Student: The target is a bacterial flavodoxin-like domain-containing protein: MKILLVYASKYGATKKAAEKLAEYLGDSVKLVNLKEGNLKGIRLKDYDTIAIGGSIYTGRIQKEVTKFCSDYKSEIISKKLGLFICCGNEQEFDNQLRNSFEQELINHAITKGYFGYEYNLKKMNFLFKMIIKKIANITKSESAIADNNIKDFAAKLVVEDN

The starting binder is a nanobody: QVQLQESGGGLVQPGGSLRLSCAASGRTDSNYNYSWFRQAPGKEREFVAVALAYGGYTFYADSVQGRFTVSRDDAKNTVYLQMNSLKPEDTAVYYCAIIDFDDDGGPDFYWGQGTQVTVSS

In silico complex, binder last:
């Protein structure tokens, strides 16, 4: 089994969650950070399993994730698929998933995971702070990475078909 | 790619009103977050208003709160800025933008070309 783990984050919650997921998946995983141009030298056909995810703060997943899913849809659908998101409200997970991925990908995915969130107000500009404070009711930095959900997602992703 | 086209700028007297429009074409998406920024000569581009797709939330800079109203017509892929009680200080090029934020901060912008608003007696 060869697993490709695709995400878009330099230092936020999604990067932390992706690294934790990679730890649970073990030696067969290759990480691709779309914010760092990491598709260089990657042949998607060499992987039978793919996990794709990003963060949602203002109702949209990162553009790098959306572009990857659009550009490589045929390759993604040929594989075992896991989808994950980081967002501030777990009860919005299903809505945020539907807003972020095409329905065909959602239907194809064998596991879908809510990986928690992190708000680092020191890294946010004034406009982002104003928006997040109102829509998420966040007034100070906080982190809630959903480790158990990441572990459960990893377990479901590596289940062998007989 | 998405393309943004602003319109509705012009010359208006203090106390007057203008309505700016920004039409999105090409790769449109009802989940885009639309915003207005402005830039006066010699100054940095500054936030004016934002209309989020999620929840229908709107936000305004303090300097325009109560005078400007942002709205969206998703069927036309268009965002509007109604500007009332205009002051000479509102003179600027007004830019429409699509904005995104993520866990690394942001924002990322997709800008329009801008439309000139001049408030002068």
């Amino acid at each position: 089994m060869k697993i490709l783990l695709v995400y878009a984050s330099k230092y936020g919650a999604t990067k932390k969650a992706a690294e934790k997921l990679a730890e649970y998946l073990g030696d067969s995983v290759k990480l691709v950070n779309l914010k760092e141009g990491n598709l260089k030298g990657i042949r998607l056909k060499d992987y039978d399993t793919i996990a794709i995810g990003g963060s949602i703060y203002t109702g949209r997943i990162q553009k790098e994730v959306t572009k990857f899913c659009s550009d490589y849809k045929s390759e993604i659908i040929s594989k075992k698929l896991g989808l994950f998101i980081c967002c501030g409200n777990e009860q919005e997970f299903d809505n945020q998933l539907r807003n972020s991925f095409e329905q065909e990908l959602i239907n194809h995915a064998i596991t879908k995971g809510y990986f928690g969130y992190e708000y680092n107000l020191k890294k946010m500009n004034f406009l982002f702070k104003m928006i997040i404070k109102k829509i998420a009711n966040i007034t100070k930095s906080e982190s809630a990475i959903a480790d158990n959900n990441i572990k459960d997602f990893a377990a479901k992703l590596v289940v062998e078909d007989n | 790619q998405v393309q943004l086209q602003e319109s509705g700028g012009g010359l208006v007297q203090p106390g007057g009103s203008l309505r700016l429009s920004c039409a999105a074409s090409g790769r449109t998406d009802s989940n885009y977050n639309y915003s207005w920024f402005r830039q006066a000569p010699g100054k940095e581009r500054e936030f004016v208003a934002v209309a989020l797709a999620y929840g229908g939330y709107t936000f305004y800079a303090d300097s325009v709160q109560g005078r400007f109203t942002v709205s969206r017509d998703d069927a036309k892929n268009t965002v509007y800025l109604q500007m009332n009680s205009l002051k000479p200080e509102d003179t600027a090029v007004y830019y429409c933008a699509i904005i995104d934020f993520d866990d690394d901060g942001g924002p990322d912008f997709y800008w329009g070309q801008g439309t000139q608003v001049t408030v002068s007696s």

Numbering each chain sequentially, where do they meet?

Tutor: The binder's CDR3 reaches the target's Ser9 to Thr14 stretch and lies near its Lys35, Arg60 and Lys63. CDR2 and the framework meet a largely hydrophobic patch from target Leu127 to Ile135. All structures and binding effects here are computed, and would need experiments to confirm them. Each trial alters the reference, the best design so far. Substituted residues are the binder's, and their partners are the target's.

Student: The first trial changes Asp104 to Met and Tyr110 to Ser in CDR3. Asp104 hydrogen-bonds along Ser9 to Gly12 and pairs with Lys35; Tyr110 rests against Lys63.

Tutor: The variant is predicted to bind more weakly, and its placement is uncertain. Methionine cannot reproduce a carboxylate's bonds, though either substitution could be responsible.

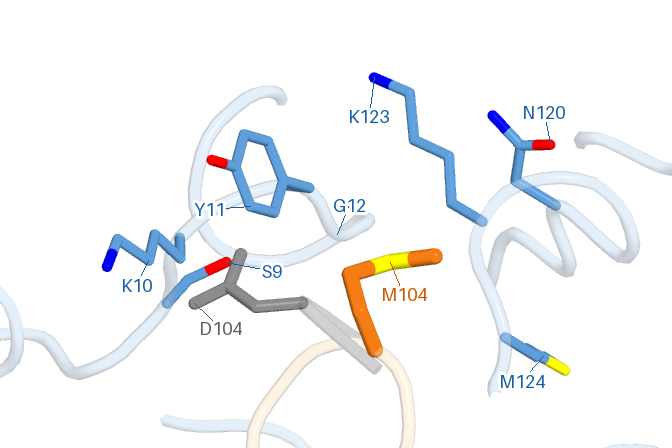
Asp104 to Met beside target Ser9 to Gly12, with the old side chain gray, the new orange and target residues blue. Here and below, any dashes link polar atoms that lie close in one sampled model; the discussion ignores those that don't recur across predictions.

Student: What about Asp103 to Asn? This CDR3 aspartate hydrogen-bonds to Ser9, Thr14, Ser55 and the backbone of Ala13 and Thr14.

Tutor: The calculation strongly disfavors it and finds no reliable pose. Asparagine is similar in size but neutral, so this cluster of hydrogen-bond donors probably prefers a negative charge.

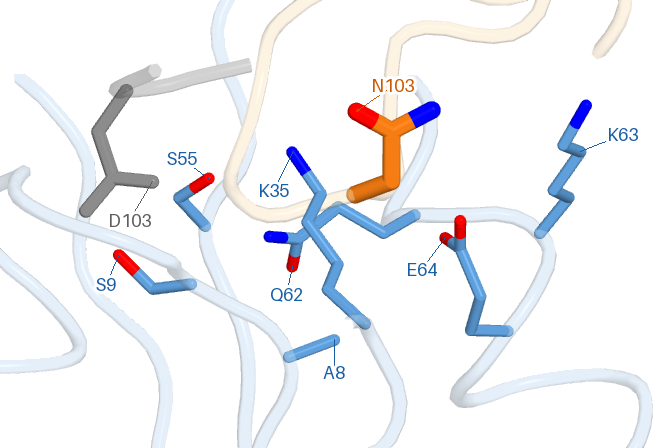
Asp103 to Asn, overlaid on the earlier pose, with target Ser9, Lys35 and Ser55.

Student: Next come Asp100 to Asn and Gly105 to Asp in CDR3. Asp100 forms a salt bridge with Arg60; Gly105 grazes Lys123 and Phe128.

Tutor: Predicted binding is weaker, with no clear docking arrangement. Losing the charge pair or crowding the glycine's space could each explain it.

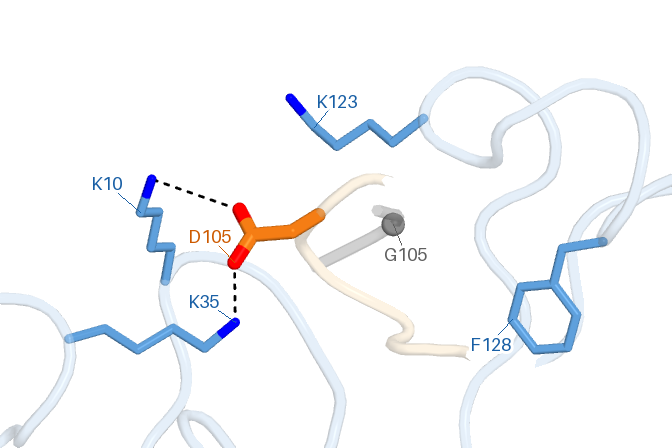
Gly105 to Asp near target Lys123 and Phe128.

Student: And Leu52 to Trp, where CDR2 lightly brushes Thr58, Ile131 and Ile135?

Tutor: That is disfavored, and the model cannot place the binder confidently. The indole may be too bulky here.

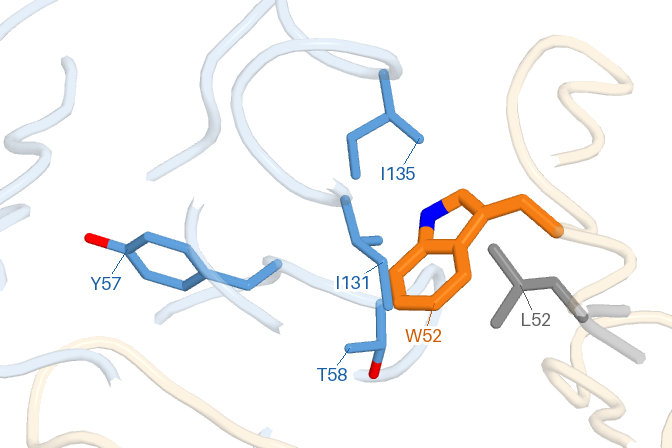
Leu52 to Trp among target Thr58, Ile131 and Ile135.

Student: Phe109 in CDR3 has no lasting target contact. What does Phe109 to Tyr do?

Tutor: It is predicted to bind more tightly and becomes the reference. Tyr109 only skims Asn125 and Leu127. Elsewhere, binder Tyr54 settles against Thr58 and binder Asp100 also pairs with Lys63, while some other contacts disappear. The benefit may be indirect.

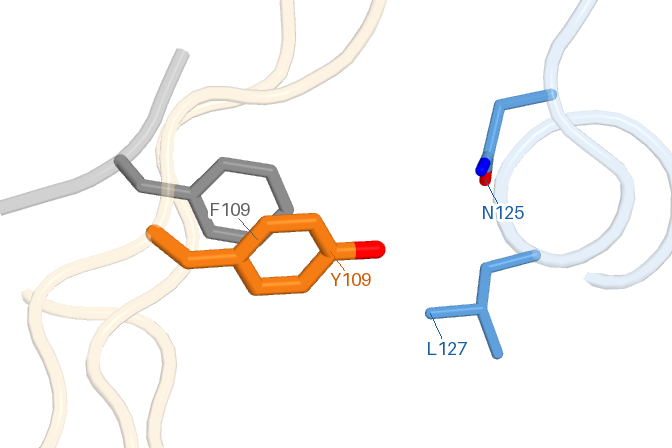
Phe109 to Tyr near target Asn125 and Leu127.

Student: Now Asp100 to Glu with Asp102 to Leu. Asp100 bridges to Arg60 and Lys63; Asp102, also in CDR3, pairs with Lys35 but lies near the like-charged Glu64.

Tutor: The calculation disfavors the pair. Glu100 keeps only the Arg60 bridge, and Leu102 lies against Gln62. The lost lysine pairings plausibly outweigh any relief from repulsion.

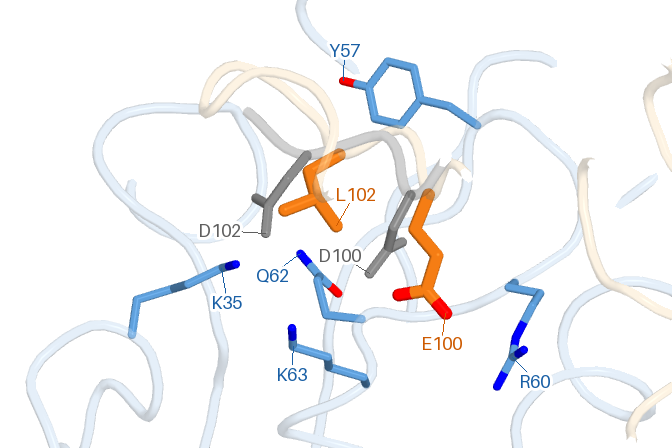
Asp100 to Glu and Asp102 to Leu, with target Lys35, Arg60, Gln62 and Lys63.

Student: How does Asp104 to Asn fare? In this reference, the aspartate sits against Lys10.

Tutor: It is expected to bind more weakly. Asn104 makes only glancing contacts, including Tyr11, Gly12 and Lys123. As with methionine earlier, the missing charge may matter in these lysine-rich surroundings.

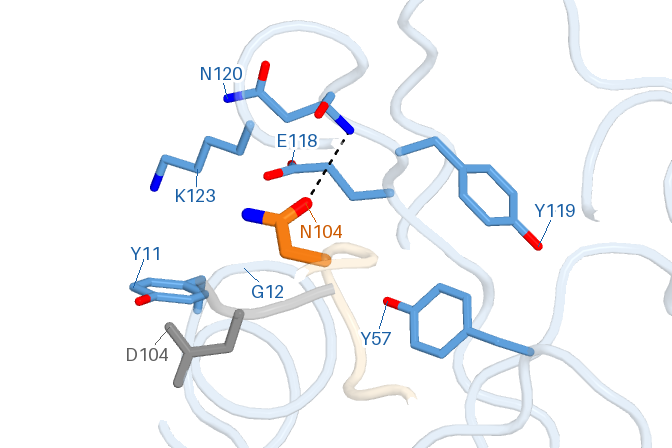
Asp104 to Asn, with the old binder overlaid on the new pose, near target Tyr11, Gly12 and Lys123.

Student: Consider Tyr57 to Phe in CDR2 with Asp108 to Gly in CDR3. The tyrosine leans on Ile135, and the aspartate pairs with Lys63.

Tutor: Much weaker binding is predicted, without a trustworthy pose. Glycine removes a charge and may loosen the loop, but the lost tyrosine hydroxyl could also contribute.

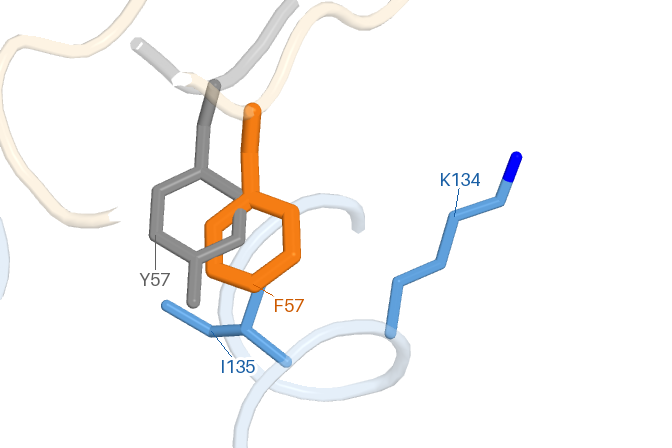
Tyr57 to Phe beside target Lys134 and Ile135.

Student: What about Phe101 to Val? That CDR3 ring nestles against Thr58, Phe128 and Ile131.

Tutor: This is disfavored. Valine touches target Tyr57, Thr58 and Phe128 but loses Ile131, and binder Leu52 and Tyr54 come off Thr58. The larger ring probably fills this hydrophobic space better.

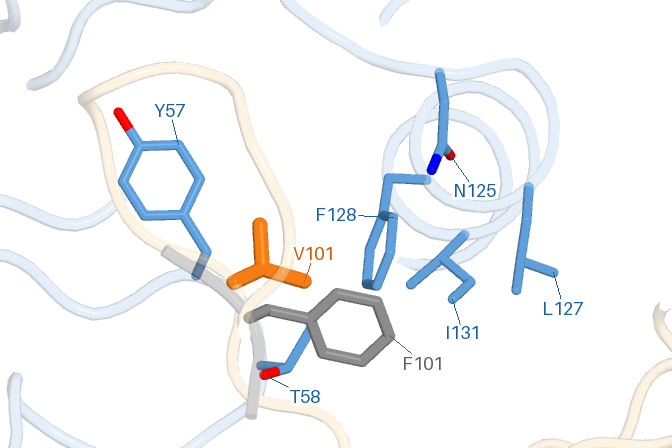
Phe101 to Val with target Tyr57, Thr58, Phe128 and Ile131.

Student: Then Ile99 to Leu and Asp103 to Ser, both in CDR3. Ile99 hardly reaches Leu127; Asp103 now hydrogen-bonds to Ser9 and target Tyr57.

Tutor: The variant is predicted to bind far more weakly, and no dependable pose emerges. Losing the carboxylate fits the asparagine result, although Leu99's share is unknown.

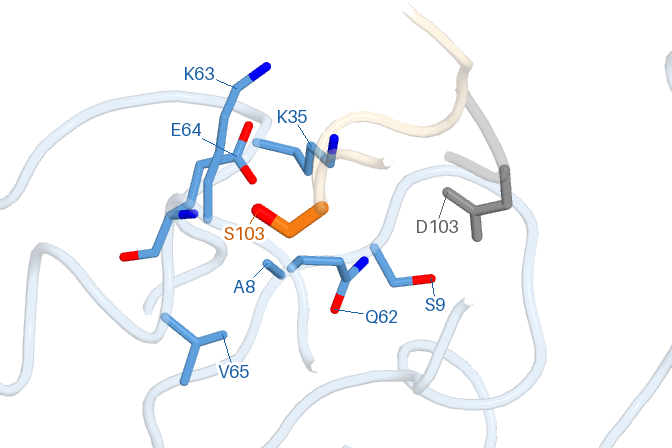
Asp103 to Ser, overlaid on the earlier pose, with target Ser9, Lys35 and Gln62.

Student: And Tyr57 to Trp with Asp103 to Tyr, replacing the binder's contact with Ile135 and those same hydrogen bonds?

Tutor: The calculation strongly disfavors them, leaving the binding mode unresolved. A neutral ring seems ill-suited to the aspartate's niche, but the tryptophan's effect cannot be separated.

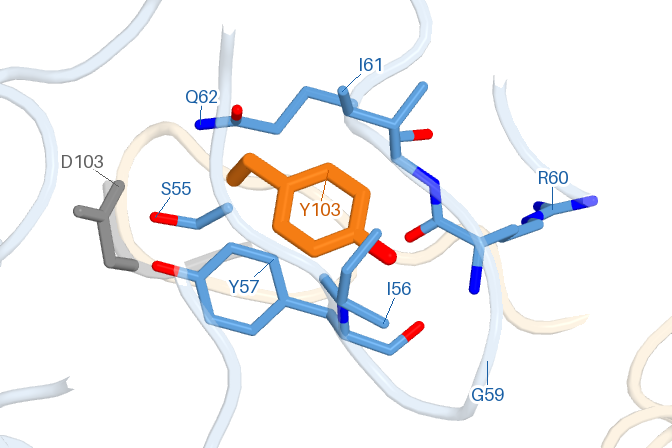
Asp103 to Tyr, overlaid on the earlier pose, with target Ser55, Tyr57 and Gln62.

Student: Next, Gly55 to Arg in CDR2 and Pro107 to Val in CDR3. The glycine has no consistent partner; the proline touches Asn125.

Tutor: Together they are favored, and both enter the reference. Arg55 forms a salt bridge with Glu92, while Val107 stays against Asn125. Binder Asp103 gains packing with Ser9, Thr14 and Ser55, though binder Asp100 loses Lys63. The new charge pair may help, but neither substitution is tested alone.

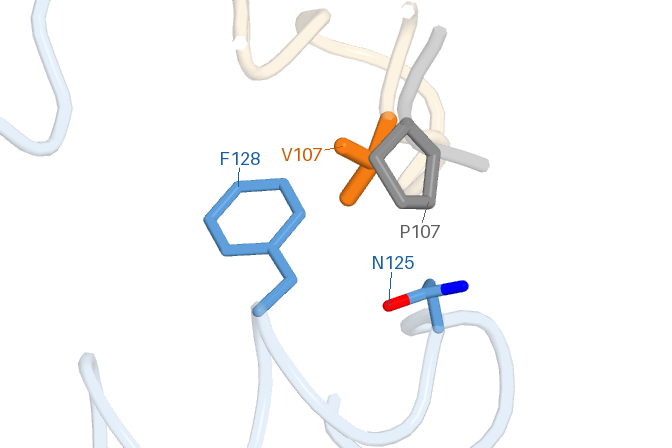
Pro107 to Val near target Asn125 and Phe128.

Student: What of Tyr32 to Phe in CDR1 with Tyr57 to Glu? Tyr32 brushes Arg60, and binder Tyr57 still lies on Ile135.

Tutor: Predicted binding weakens. Phe32 keeps no stable contact, and Glu57 scarcely meets Ile135. A carboxylate is probably a poor partner for that nonpolar side chain, though either change may contribute.

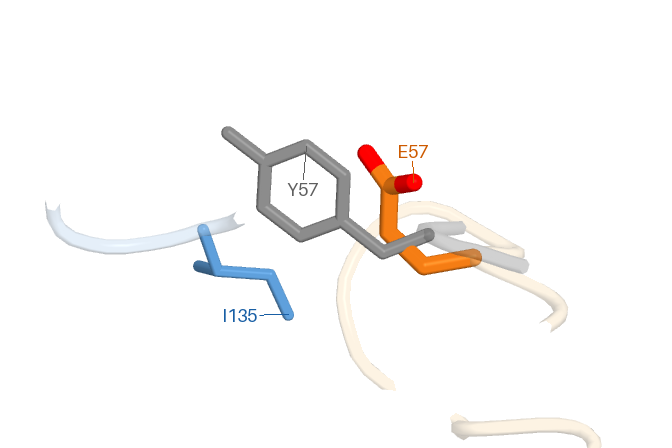
Tyr57 to Glu beside target Ile135.

Student: Asn33 in CDR1 hydrogen-bonds to Thr58. What happens with Asn33 to Leu?

Tutor: It is heavily disfavored. Leucine cannot make that bond and merely grazes Ile131. Binder Asp103 also loses its backbone partners at Ala13 and Thr14, suggesting that Asn33 helps position CDR3.

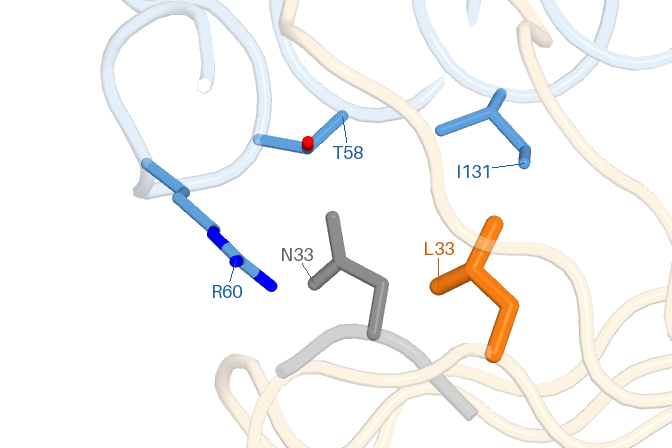
Asn33 to Leu with target Thr58, Arg60 and Ile131.

Student: Now Leu52 to Ile and Val107 to Ile. Leu52 sits against Thr58 and Ile131, and Val107 against Asn125.

Tutor: This pair is predicted to bind more tightly, so the reference takes both. Ile52 keeps the same partners, while Ile107 adds Leu127 and Phe128. Fuller coverage of the hydrophobic patch is a plausible reason, though the credit cannot be divided.

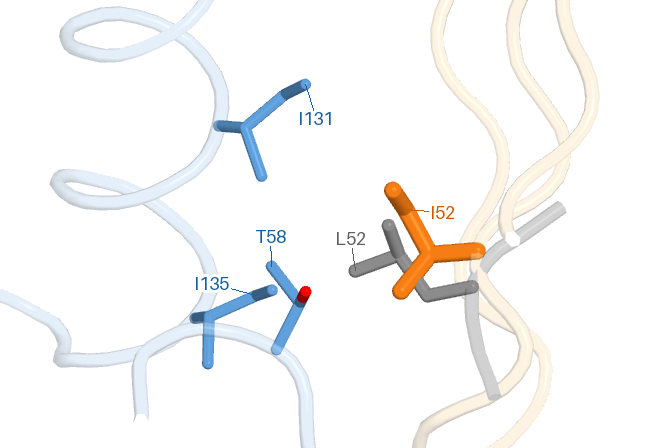
Leu52 to Ile among target Thr58, Ile131 and Ile135.

Student: How about Asp100 to Asn with Gly105 to Ser? Asp100 pairs with Arg60, and Gly105 makes a backbone-to-backbone hydrogen bond with Asn125.

Tutor: The calculation disfavors this by a wide margin. Ser105 keeps that bond and adds contact with Lys123 and Met124, but Asn100 only brushes Arg60. The lost salt bridge is a likely cause, although both Asn100 trials also replace the glycine.

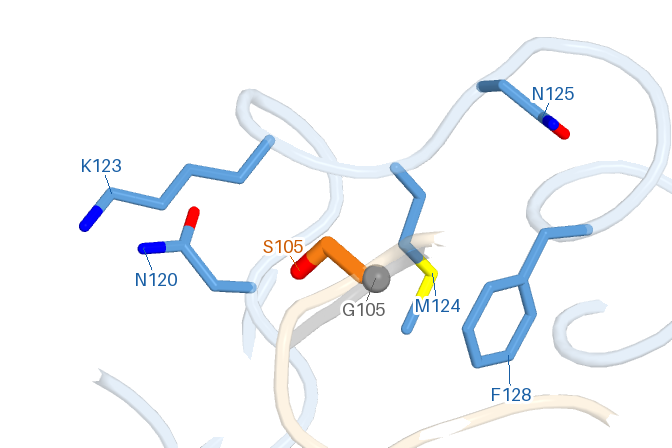
Gly105 to Ser near target Lys123, Met124 and Asn125.

Student: And Asp102 to Met, at the salt bridge with Lys35?

Tutor: Binding is predicted to be much weaker. Methionine only skims Lys35, target Tyr57 and Phe128. Binder Asp103 trades its backbone bonds at Ala13 and Thr14 for Lys10 and Tyr11, so the charge pair may help hold the loop in place.

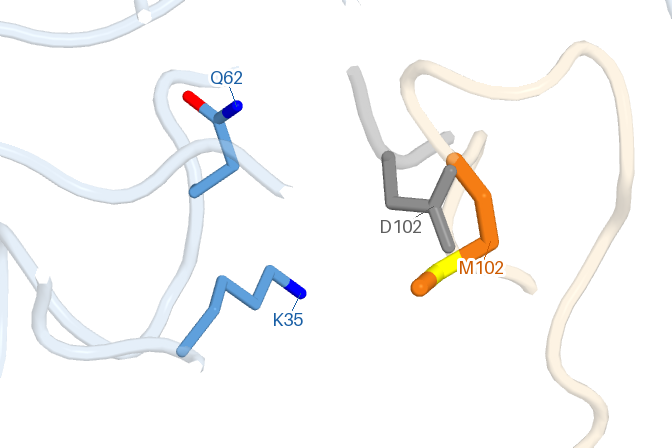
Asp102 to Met with target Lys35 and Gln62.

Student: Which design comes out best overall?

Tutor: The one carrying Leu52 to Ile, Gly55 to Arg, Pro107 to Ile and Phe109 to Tyr. It has a confidently modelled interface and is predicted to bind far more tightly than the start: QVQLQESGGGLVQPGGSLRLSCAASGRTDSNYNYSWFRQAPGKEREFVAVAIAYRGYTFYADSVQGRFTVSRDDAKNTVYLQMNSLKPEDTAVYYCAIIDFDDDGGIDYYWGQGTQVTVSS

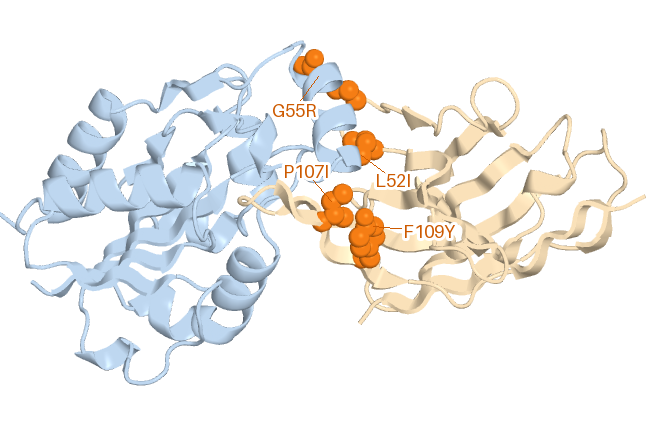
The final complex, with the target pale blue, the binder pale orange and side chains differing from the start as orange spheres.

Student: So what does this target want from a binder?

Tutor: The predictions favor an acidic CDR3. Binder Asp103 and Asp104 engage the target's Ser9 to Thr14 stretch, while Asp100, Asp102 and Asp108 pair with target Arg60, Lys35 and Lys63, respectively. The evidence is most direct for positions 102 to 104, each tested alone.

They also favor binder Asn33 hydrogen-bonding to target Thr58, and nonpolar coverage of target Leu127 to Ile135 by binder Phe101, Ile52, Ile107 and Tyr57, alongside the untested Phe47 and Phe59. Binder Arg55 opposite target Glu92 belongs to a favored pair, and Tyr109 seems to help indirectly. By these calculations, avoid neutralizing the CDR3 aspartates, shrinking Phe101, making position 33 nonpolar or putting a bulky ring at position 52.